Nanobody design against a DUF306 protein

The starting design was a nanobody set against the strands and neighboring loops of a DUF306 domain-containing protein from Branchiibius. Every structure and effect described here came from a prediction model, not from measurement.

Target sequence: MTDGFKPYEEPTADVVGALNGRSFVSSTVTGHDLVADSSISLSFEDGRLAARPGCNNYSGPVAVTDGKIAWSGPAISTRMACSEELMAQDDWFSQLLTDGAELSVGDNALTLTAGDVTLEFSELQPQDEV

Starting nanobody: EVQLLESGGGLVQPGGSLRLSCAASGRISRSLEMAWFRQAPGKERELVSEIARGEPIRYADSVKGRFTISRDNSKNTLYLQMNSLKPEDTAVYYCNALAWVGGELGDYWGQGTLVTVSS

Folding the sequences together gives this model.
Amino acid sequence: MTDGFKPYEEPTADVVGALNGRSFVSSTVTGHDLVADSSISLSFEDGRLAARPGCNNYSGPVAVTDGKIAWSGPAISTRMACSEELMAQDDWFSQLLTDGAELSVGDNALTLTAGDVTLEFSELQPQDEV
Amino acid sequence: EVQLLESGGGLVQPGGSLRLSCAASGRISRSLEMAWFRQAPGKERELVSEIARGEPIRYADSVKGRFTISRDNSKNTLYLQMNSLKPEDTAVYYCNALAWVGGELGDYWGQGTLVTVSS
């Protein structure tokens, strides 16, 4: 007897693993005002996040627990000096990831939600090289 | 590993122009940012200009309208076109890149190239 159907198996998503190799830039932020002409950039690789919330880059391991993404270990940062407003934006976003934010991943999009703050990101093309 | 090599510095009179180049060697699989920094004698190193993926190019206020950053991906080279140079532009100029290499984010710096703007 030949079985014409294979059992359907829902892939168990490793949510952080599904983000690896992908990069995003903020498009719409509600509930918080970003510094004028600034944006937040995210890049994921091998279970790590590199984020530039305004001034410096922060990188470290991340994990998703109960639908929330957060730093899962210490984040290391660059040490540029920028305006006080941009450096405060850095601190705000890094704290948001320390507390954890609800994560939703869509087609070419990523959304973080924390309280009344919503950060929407658009995905960048994966093949940009420098 | 990744190495950055600057060139194009030199002595130039006020009002003159120079073009700096930064050649990257090694395979950078996913670059996030490339930038020019400068450090004048007795001063802190400062950002001059930066290209970051998906973001507008940034310039320090002191160089806007005079300097232009650009990148040639086919030659793996970053450029800084410096026009209308002033004595206060005198500094060592450094190339910088942030990139994923083997699953780690690396912060790479060149050795610097000296620009002197003097009569």
């Amino acid at each position: 007897m030949t079985d014409g159907f294979k059992p359907y198996e829902e892939p168990t998503a490793d949510v952080v693993g599904a983000l690896n190799g992908r990069s995003f830039v903020s498009s719409t932020v509600t509930g918080h005002d970003l510094v004028a002409d600034s944006s937040i950039s995210l890049s994921f690789e091998d279970g790590r996040l590199a984020a530039r919330p305004g001034c410096n880059n922060y990188s470290g391991p991340v994990a998703v627990t109960d639908g929330k993404i957060a730093w899962s270990g210490p984040a290391i940062s660059t040490r540029m000096a920028c305006s006080e407003e941009l450096m405060a934006q850095d601190d705000w976003f890094s704290q948001l990831l320390t507390d954890g934010a609800e994560l939703s991943v869509g087609d070419n999009a990523l959304t973080l939600t924390a309280g009344d703050v919503t950060l929407e990101f658009s995905e960048l093309q994966p093949q940009d090289e420098v | 590993e990744v190495q950055l090599l600057e060139s194009g510095g030199g002595l130039v009179q006020p009002g003159g122009s120079l073009r700096l180049s930064c050649a990257a060697s090694g395979r950078i699989s996913r670059s996030l940012e490339m930038a020019w920094f400068r450090q004048a004698p007795g001063k802190e190193r400062e950002l001059v200009s930066e290209i970051a993926r998906g973001e507008p190019i940034r310039y320090a206020d002191s160089v806007k309208g005079r300097f232009t950053i650009s990148r040639d991906n086919s030659k793996n080279t970053l450029y800084l076109q410096m026009n209308s140079l002033k004595p206060e532009d005198t500094a060592v100029y450094y190339c910088n890149a942030l990139a994923w290499v083997g699953g780690e984010l690396g912060d790479y710096w060149g050795q610097g190239t000296l620009v002197t703007v003097s009569s």

Residues are numbered sequentially along each chain. In CDR1, binder R30 hydrogen-bonded to target S23, S43 and F44 and paired with E45. Binder E33 and E50 formed salt bridges with target R52, while CDR2's R53 reached target S23 and L124. In CDR3, W100 lay across target S43, E45 and R48 to A50. Each design was compared with the best so far, called the parent sequence; all swaps were in the binder.

The S31N, L98M, D107G variant showed poorer predicted binding. In CDR3, methionine merely kept leucine's contact with target N57, while N31 and G107 gave up faint contacts with target V130 and T78. Binder M34 and R71 also left V130, so loosening there may have contributed.

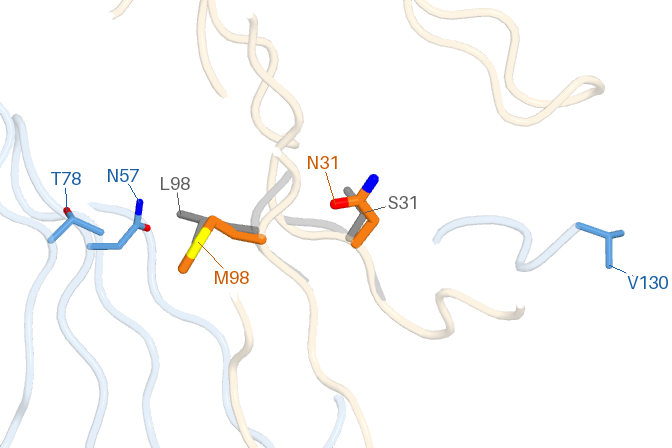
L98M and S31N near target N57, T78 and V130, with old side chains gray, new ones orange and target residues blue. Dashes in these pictures mark polar contacts in a single prediction; the text follows the consensus of the predictions, so the two can differ.

The predicted outcome of S31I, R53L and D107N was a gain in binding. Isoleucine rested on target V130, which serine had only grazed. L53 gave up arginine's hydrogen bonds but lay against target S23 and L124, and its backbone bonded to S41. N107 changed little. Nonpolar side chains plausibly suited the target's valine and leucine, and this design became the parent sequence.

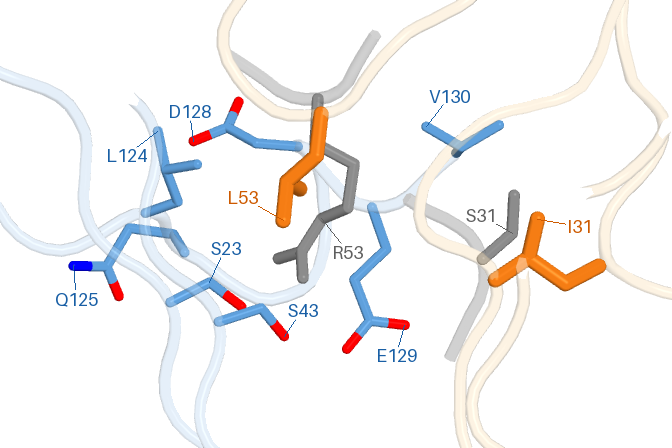
R53L and S31I near target S23, L124 and V130.

Carrying A52V and L98W, the binder was modelled as greatly impaired. Valine in CDR2 pressed against target R52, while the tryptophan left target N57 for T78. Two enlargements may have crowded the interface, though the contacts did not settle this.

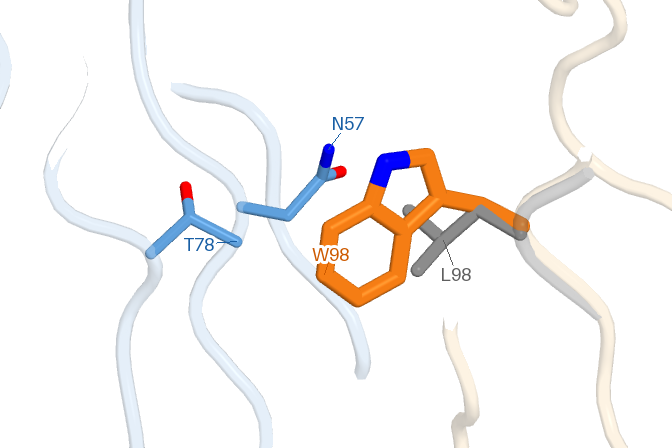
L98W near target N57 and T78.

When E55Q, L98W and L105A were applied, predicted binding went up. This time W98 spread over target N57, Y58, S59 and T78, while A105 largely withdrew from target A50 and S59, perhaps making room for the ring. Q55, whose amide can both donate and accept hydrogen bonds, bonded to target S41 as well as S39. All three swaps were carried forward.

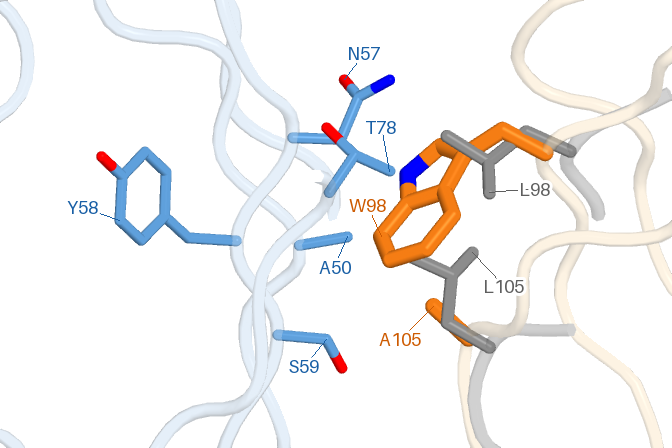
L98W and L105A near target A50, N57, Y58, S59 and T78.

Together, R30S, I31R and W98L were expected to weaken binding sharply. They removed R30's polar network and W98's broad ring and put a charge near target V130. The model could not place this binder reliably, so no new contacts could be read.

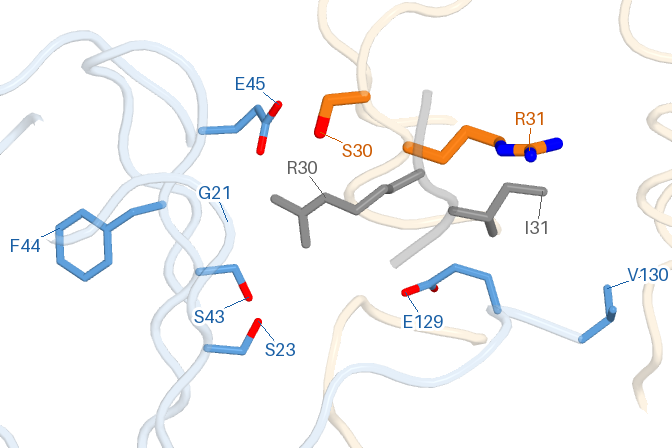
R30S and I31R near target S23, S43, E45 and V130.

The E33G, A52V variant showed better predicted binding. Glycine surrendered a salt bridge to target R52 and a hydrogen bond to N57, but valine settled against that arginine and binder W98 gained target A50 and A51. Removing the glutamate may have freed space that V52 and W98 had lacked when first paired. This design became the parent sequence.

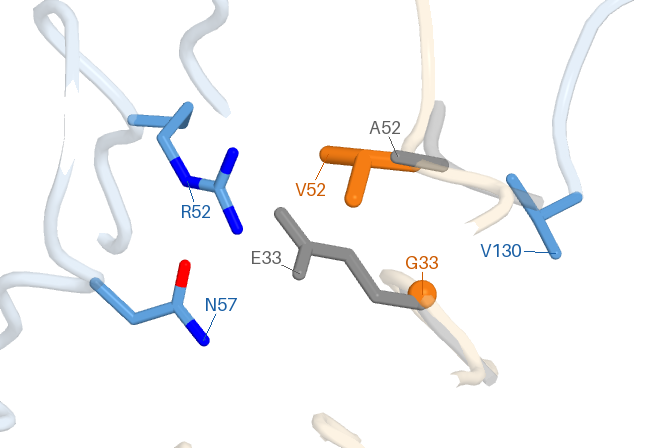
E33G and A52V near target R52, N57 and V130.

The computed outcome of E50Y, G54R and Q55L, all in CDR2, was a large loss of binding. Tyrosine touched target R52 and bonded to N57, but the salt bridge was gone. Leucine could not reproduce glutamine's hydrogen bonds to target S39 and S41, and the new arginine leaned on target D128. The lost polar pairings were a likely cost.

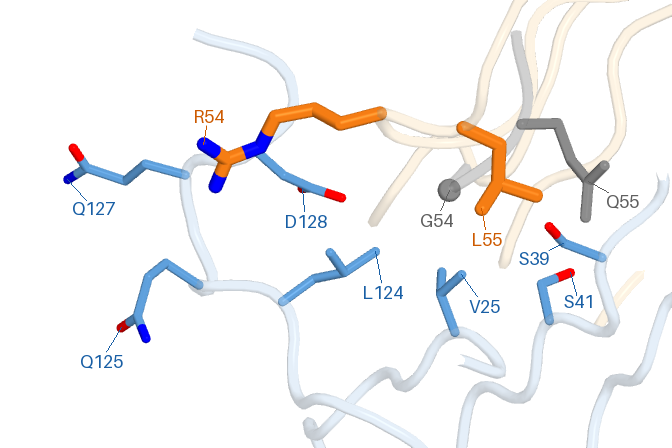
Q55L and G54R near target V25, S39, S41 and D128.

With R30L, I51N and G54A, the binder was predicted to be impaired. L30 traded arginine's network for contact with target Q127, and polar N51 let go of target V130. A54 met target V25 and L124, but neighboring Q55 lost a bond to target S39, hinting that even a methyl group disturbed this turn.

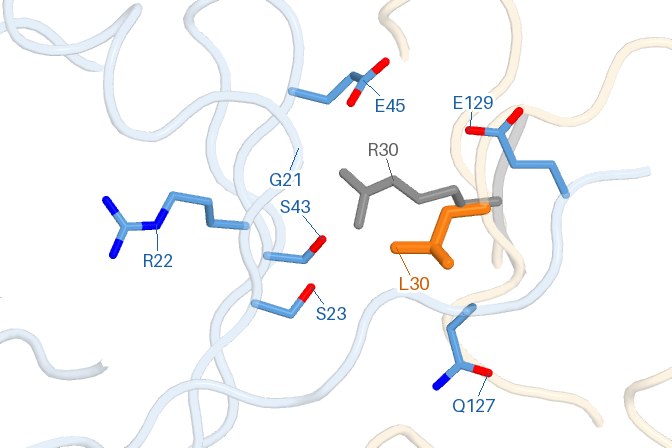
R30L near target S23, S43, E45 and Q127.

When S29K and E50Y were applied, modelled binding went down. In CDR1, lysine replaced a hydrogen bond to target E45 with salt bridges to E45 and D46. Tyrosine again touched target R52 without balancing its charge. Both designs containing E50Y had fallen behind, suggesting that the glutamate mattered.

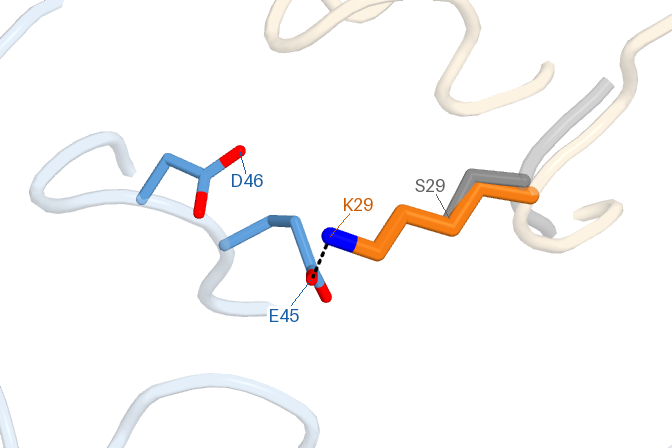
S29K near target E45 and D46.

R30S with V52I was expected to leave binding about as it was, and the parent sequence stayed. Isoleucine kept valine's contact with target R52, while serine only brushed target E45. Arginine's elaborate network was apparently worth less than it looked, perhaps because exposed polar groups are also well satisfied by water.

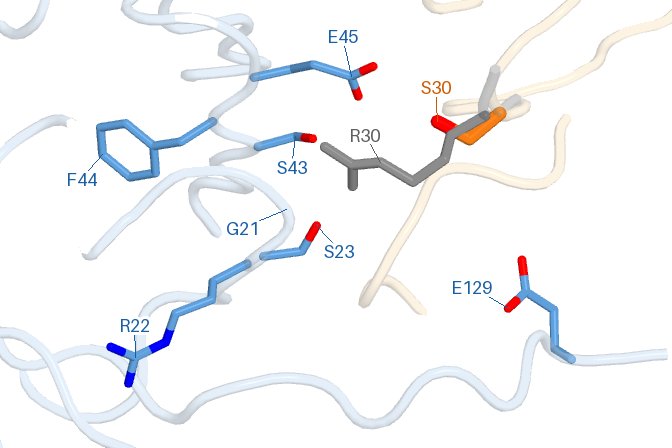
R30S near target S23, S43, F44 and E45.

The R30L, G54R, W98V variant showed much poorer predicted binding. The binder adopted a different pose, with its R54 taking over target G21, S23 and E45, formerly R30's partners, and L30 also touching E45. Valine could not cover target A50, A51, R52 and N57 as tryptophan had, which may have unseated the loops.

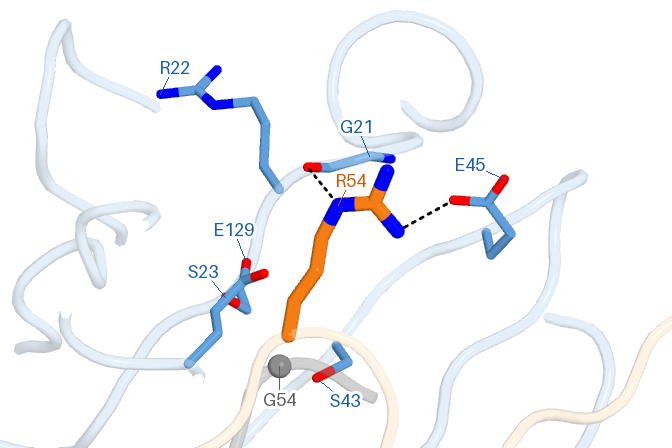
G54R near target G21, S23 and E45, with the old binder laid onto the new pose.

The predicted outcome of I31F, V52I and G54S was a large loss. F31 met target V130, I52 stayed on target R52, and S54 gained target L124 and D128, but binder L53 lost its backbone bond to target S41. Since V52I had been tolerated earlier, suspicion fell on the bulky phenylalanine or the loss of glycine's backbone freedom.

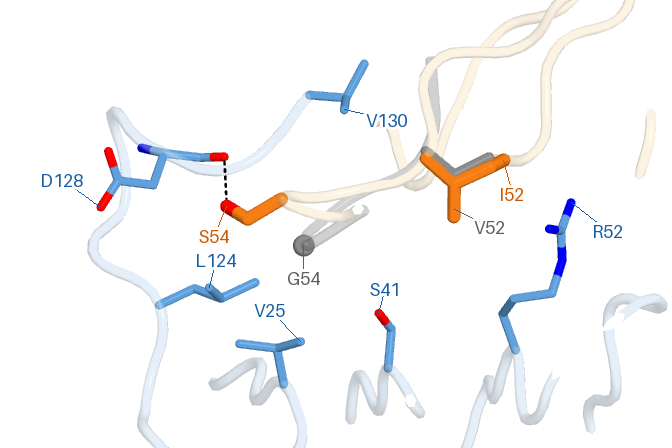
G54S and V52I near target R52, L124 and D128.

Carrying R30N, W100K and E104W, the binder was computed to be severely impaired. Its pose shifted, and N30 found no steady partner. Lysine paired with target E45 but abandoned R48, L49 and A50, while W104 touched target R48 without glutamate's salt bridge. A flexible charged chain seemed a poor substitute for a flat ring here.

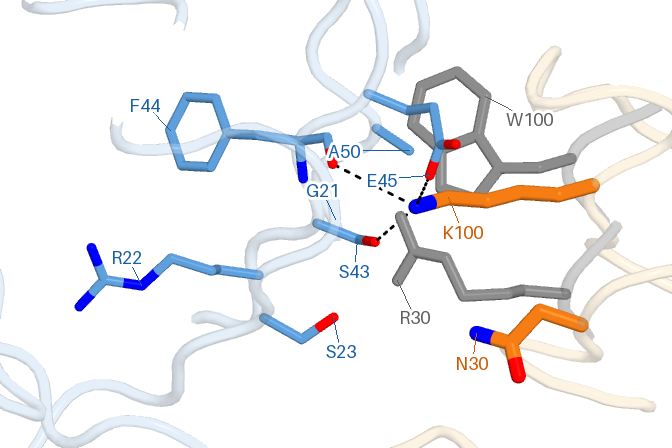
W100K and R30N near target S43, F44, E45 and A50.

When L53R and Q55S were applied, predicted binding fell steeply. Serine still bonded to target S39 and S41, though no longer to the S39 backbone. Arginine gained target S23 and a salt bridge to E129 but lost the backbone bond to S41, and binder V52 left target R52. CDR2 had probably become less well seated.

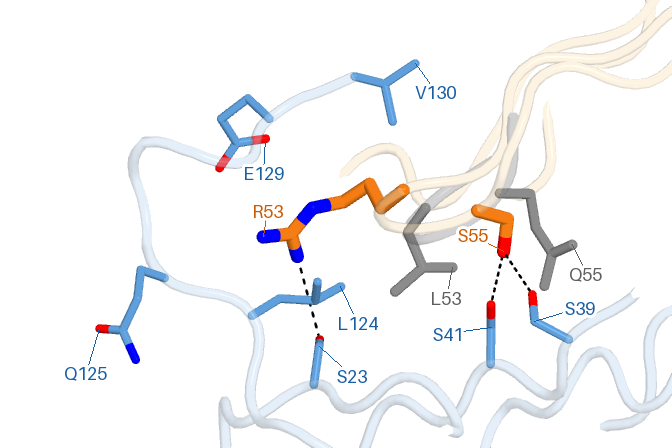
L53R and Q55S near target S23, S39, S41 and E129.

I51L with R58P was expected to leave binding essentially unchanged, and neither swap was kept. Leucine loosened the contact with target V130, while proline removed a positive charge near target R52. The effects may have been small or may have cancelled.

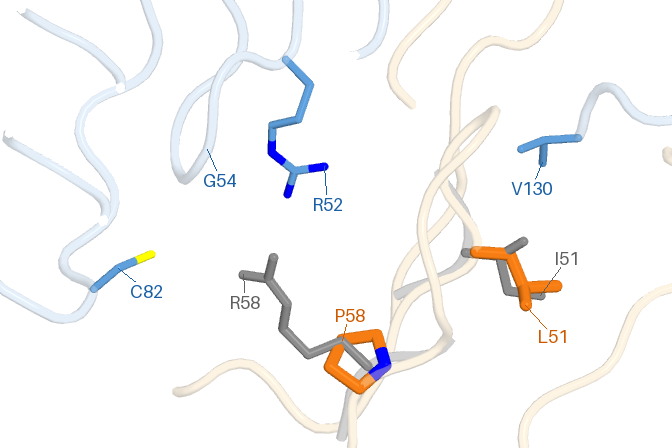
R58P and I51L near target R52 and V130.

The R30S, I31Y, W100Y variant showed poorer predicted binding. S30 bonded to target E45, and Y31 lay on target V130. Y100 hydrogen-bonded to the target backbone but lost tryptophan's contact with F44 and L49. With R30S tolerated before, the smaller ring at 100 or the added bulk at 31 was the likelier cause.

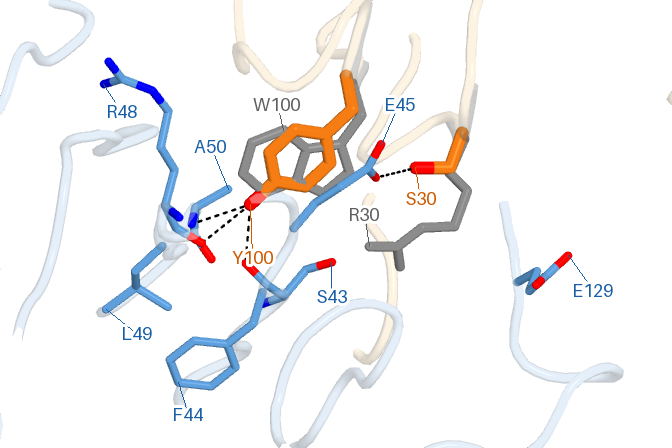
W100Y and R30S near target S43, F44, E45, L49 and A50.

The computed outcome of R30S and G102D was no real change, so the parent sequence stood. Neither serine nor the CDR3 aspartate held a steady target contact, again suggesting that R30 was dispensable.

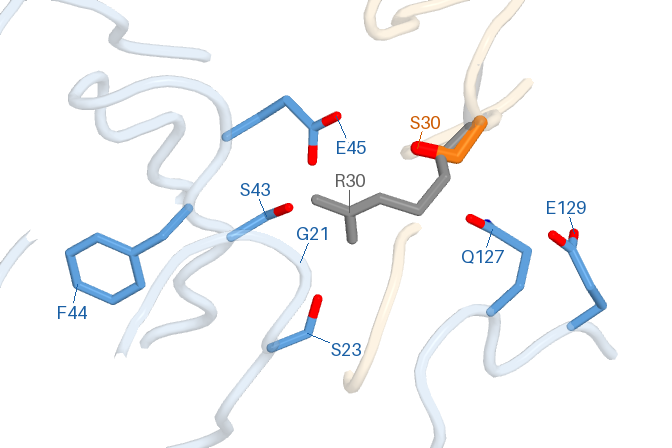
R30S near target S23, S43, F44 and E45.

The best design overall carried S31I, E33G, A52V, R53L, E55Q, L98W, L105A and D107N. It was predicted to bind far better than the start, with a confidently modelled interface.

Final nanobody: EVQLLESGGGLVQPGGSLRLSCAASGRISRILGMAWFRQAPGKERELVSEIVLGQPIRYADSVKGRFTISRDNSKNTLYLQMNSLKPEDTAVYYCNAWAWVGGEAGNYWGQGTLVTVSS

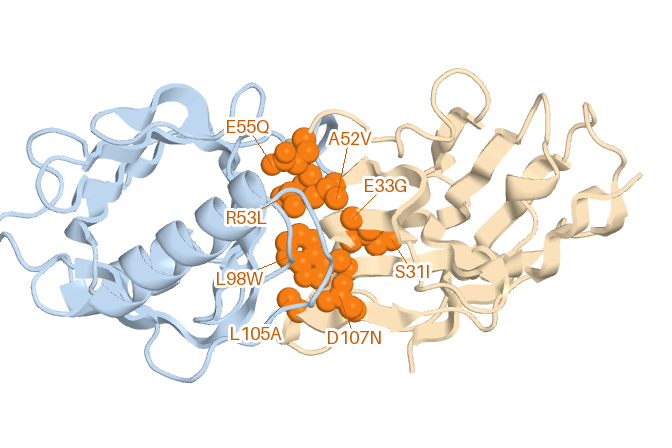
The final complex, with the target pale blue, the binder pale orange and side chains that differ from the start as orange spheres.

Because swaps always came in groups, the lessons for single positions remained inferences. The predictions favored two broad CDR3 rings, W100 across target S43 to E45 and R48 to A50, and W98 over target A50 to R52 and N57, with small residues at binder 33 and 105 apparently making room. In CDR2 they favored E50 opposite target R52, valine or isoleucine at 52, leucine at 53 against target S41 and L124, glycine at 54, and glutamine at 55 for target S39 and S41. Aliphatic side chains at binder 31 and 51 suited target V130, and E104 complemented target R48, whereas R30 could give way to serine. The predictions argued against shrinking either tryptophan, adding a side chain at 54, placing tyrosine at 50 or an aromatic at 31, and chasing new salt bridges at the expense of close fit.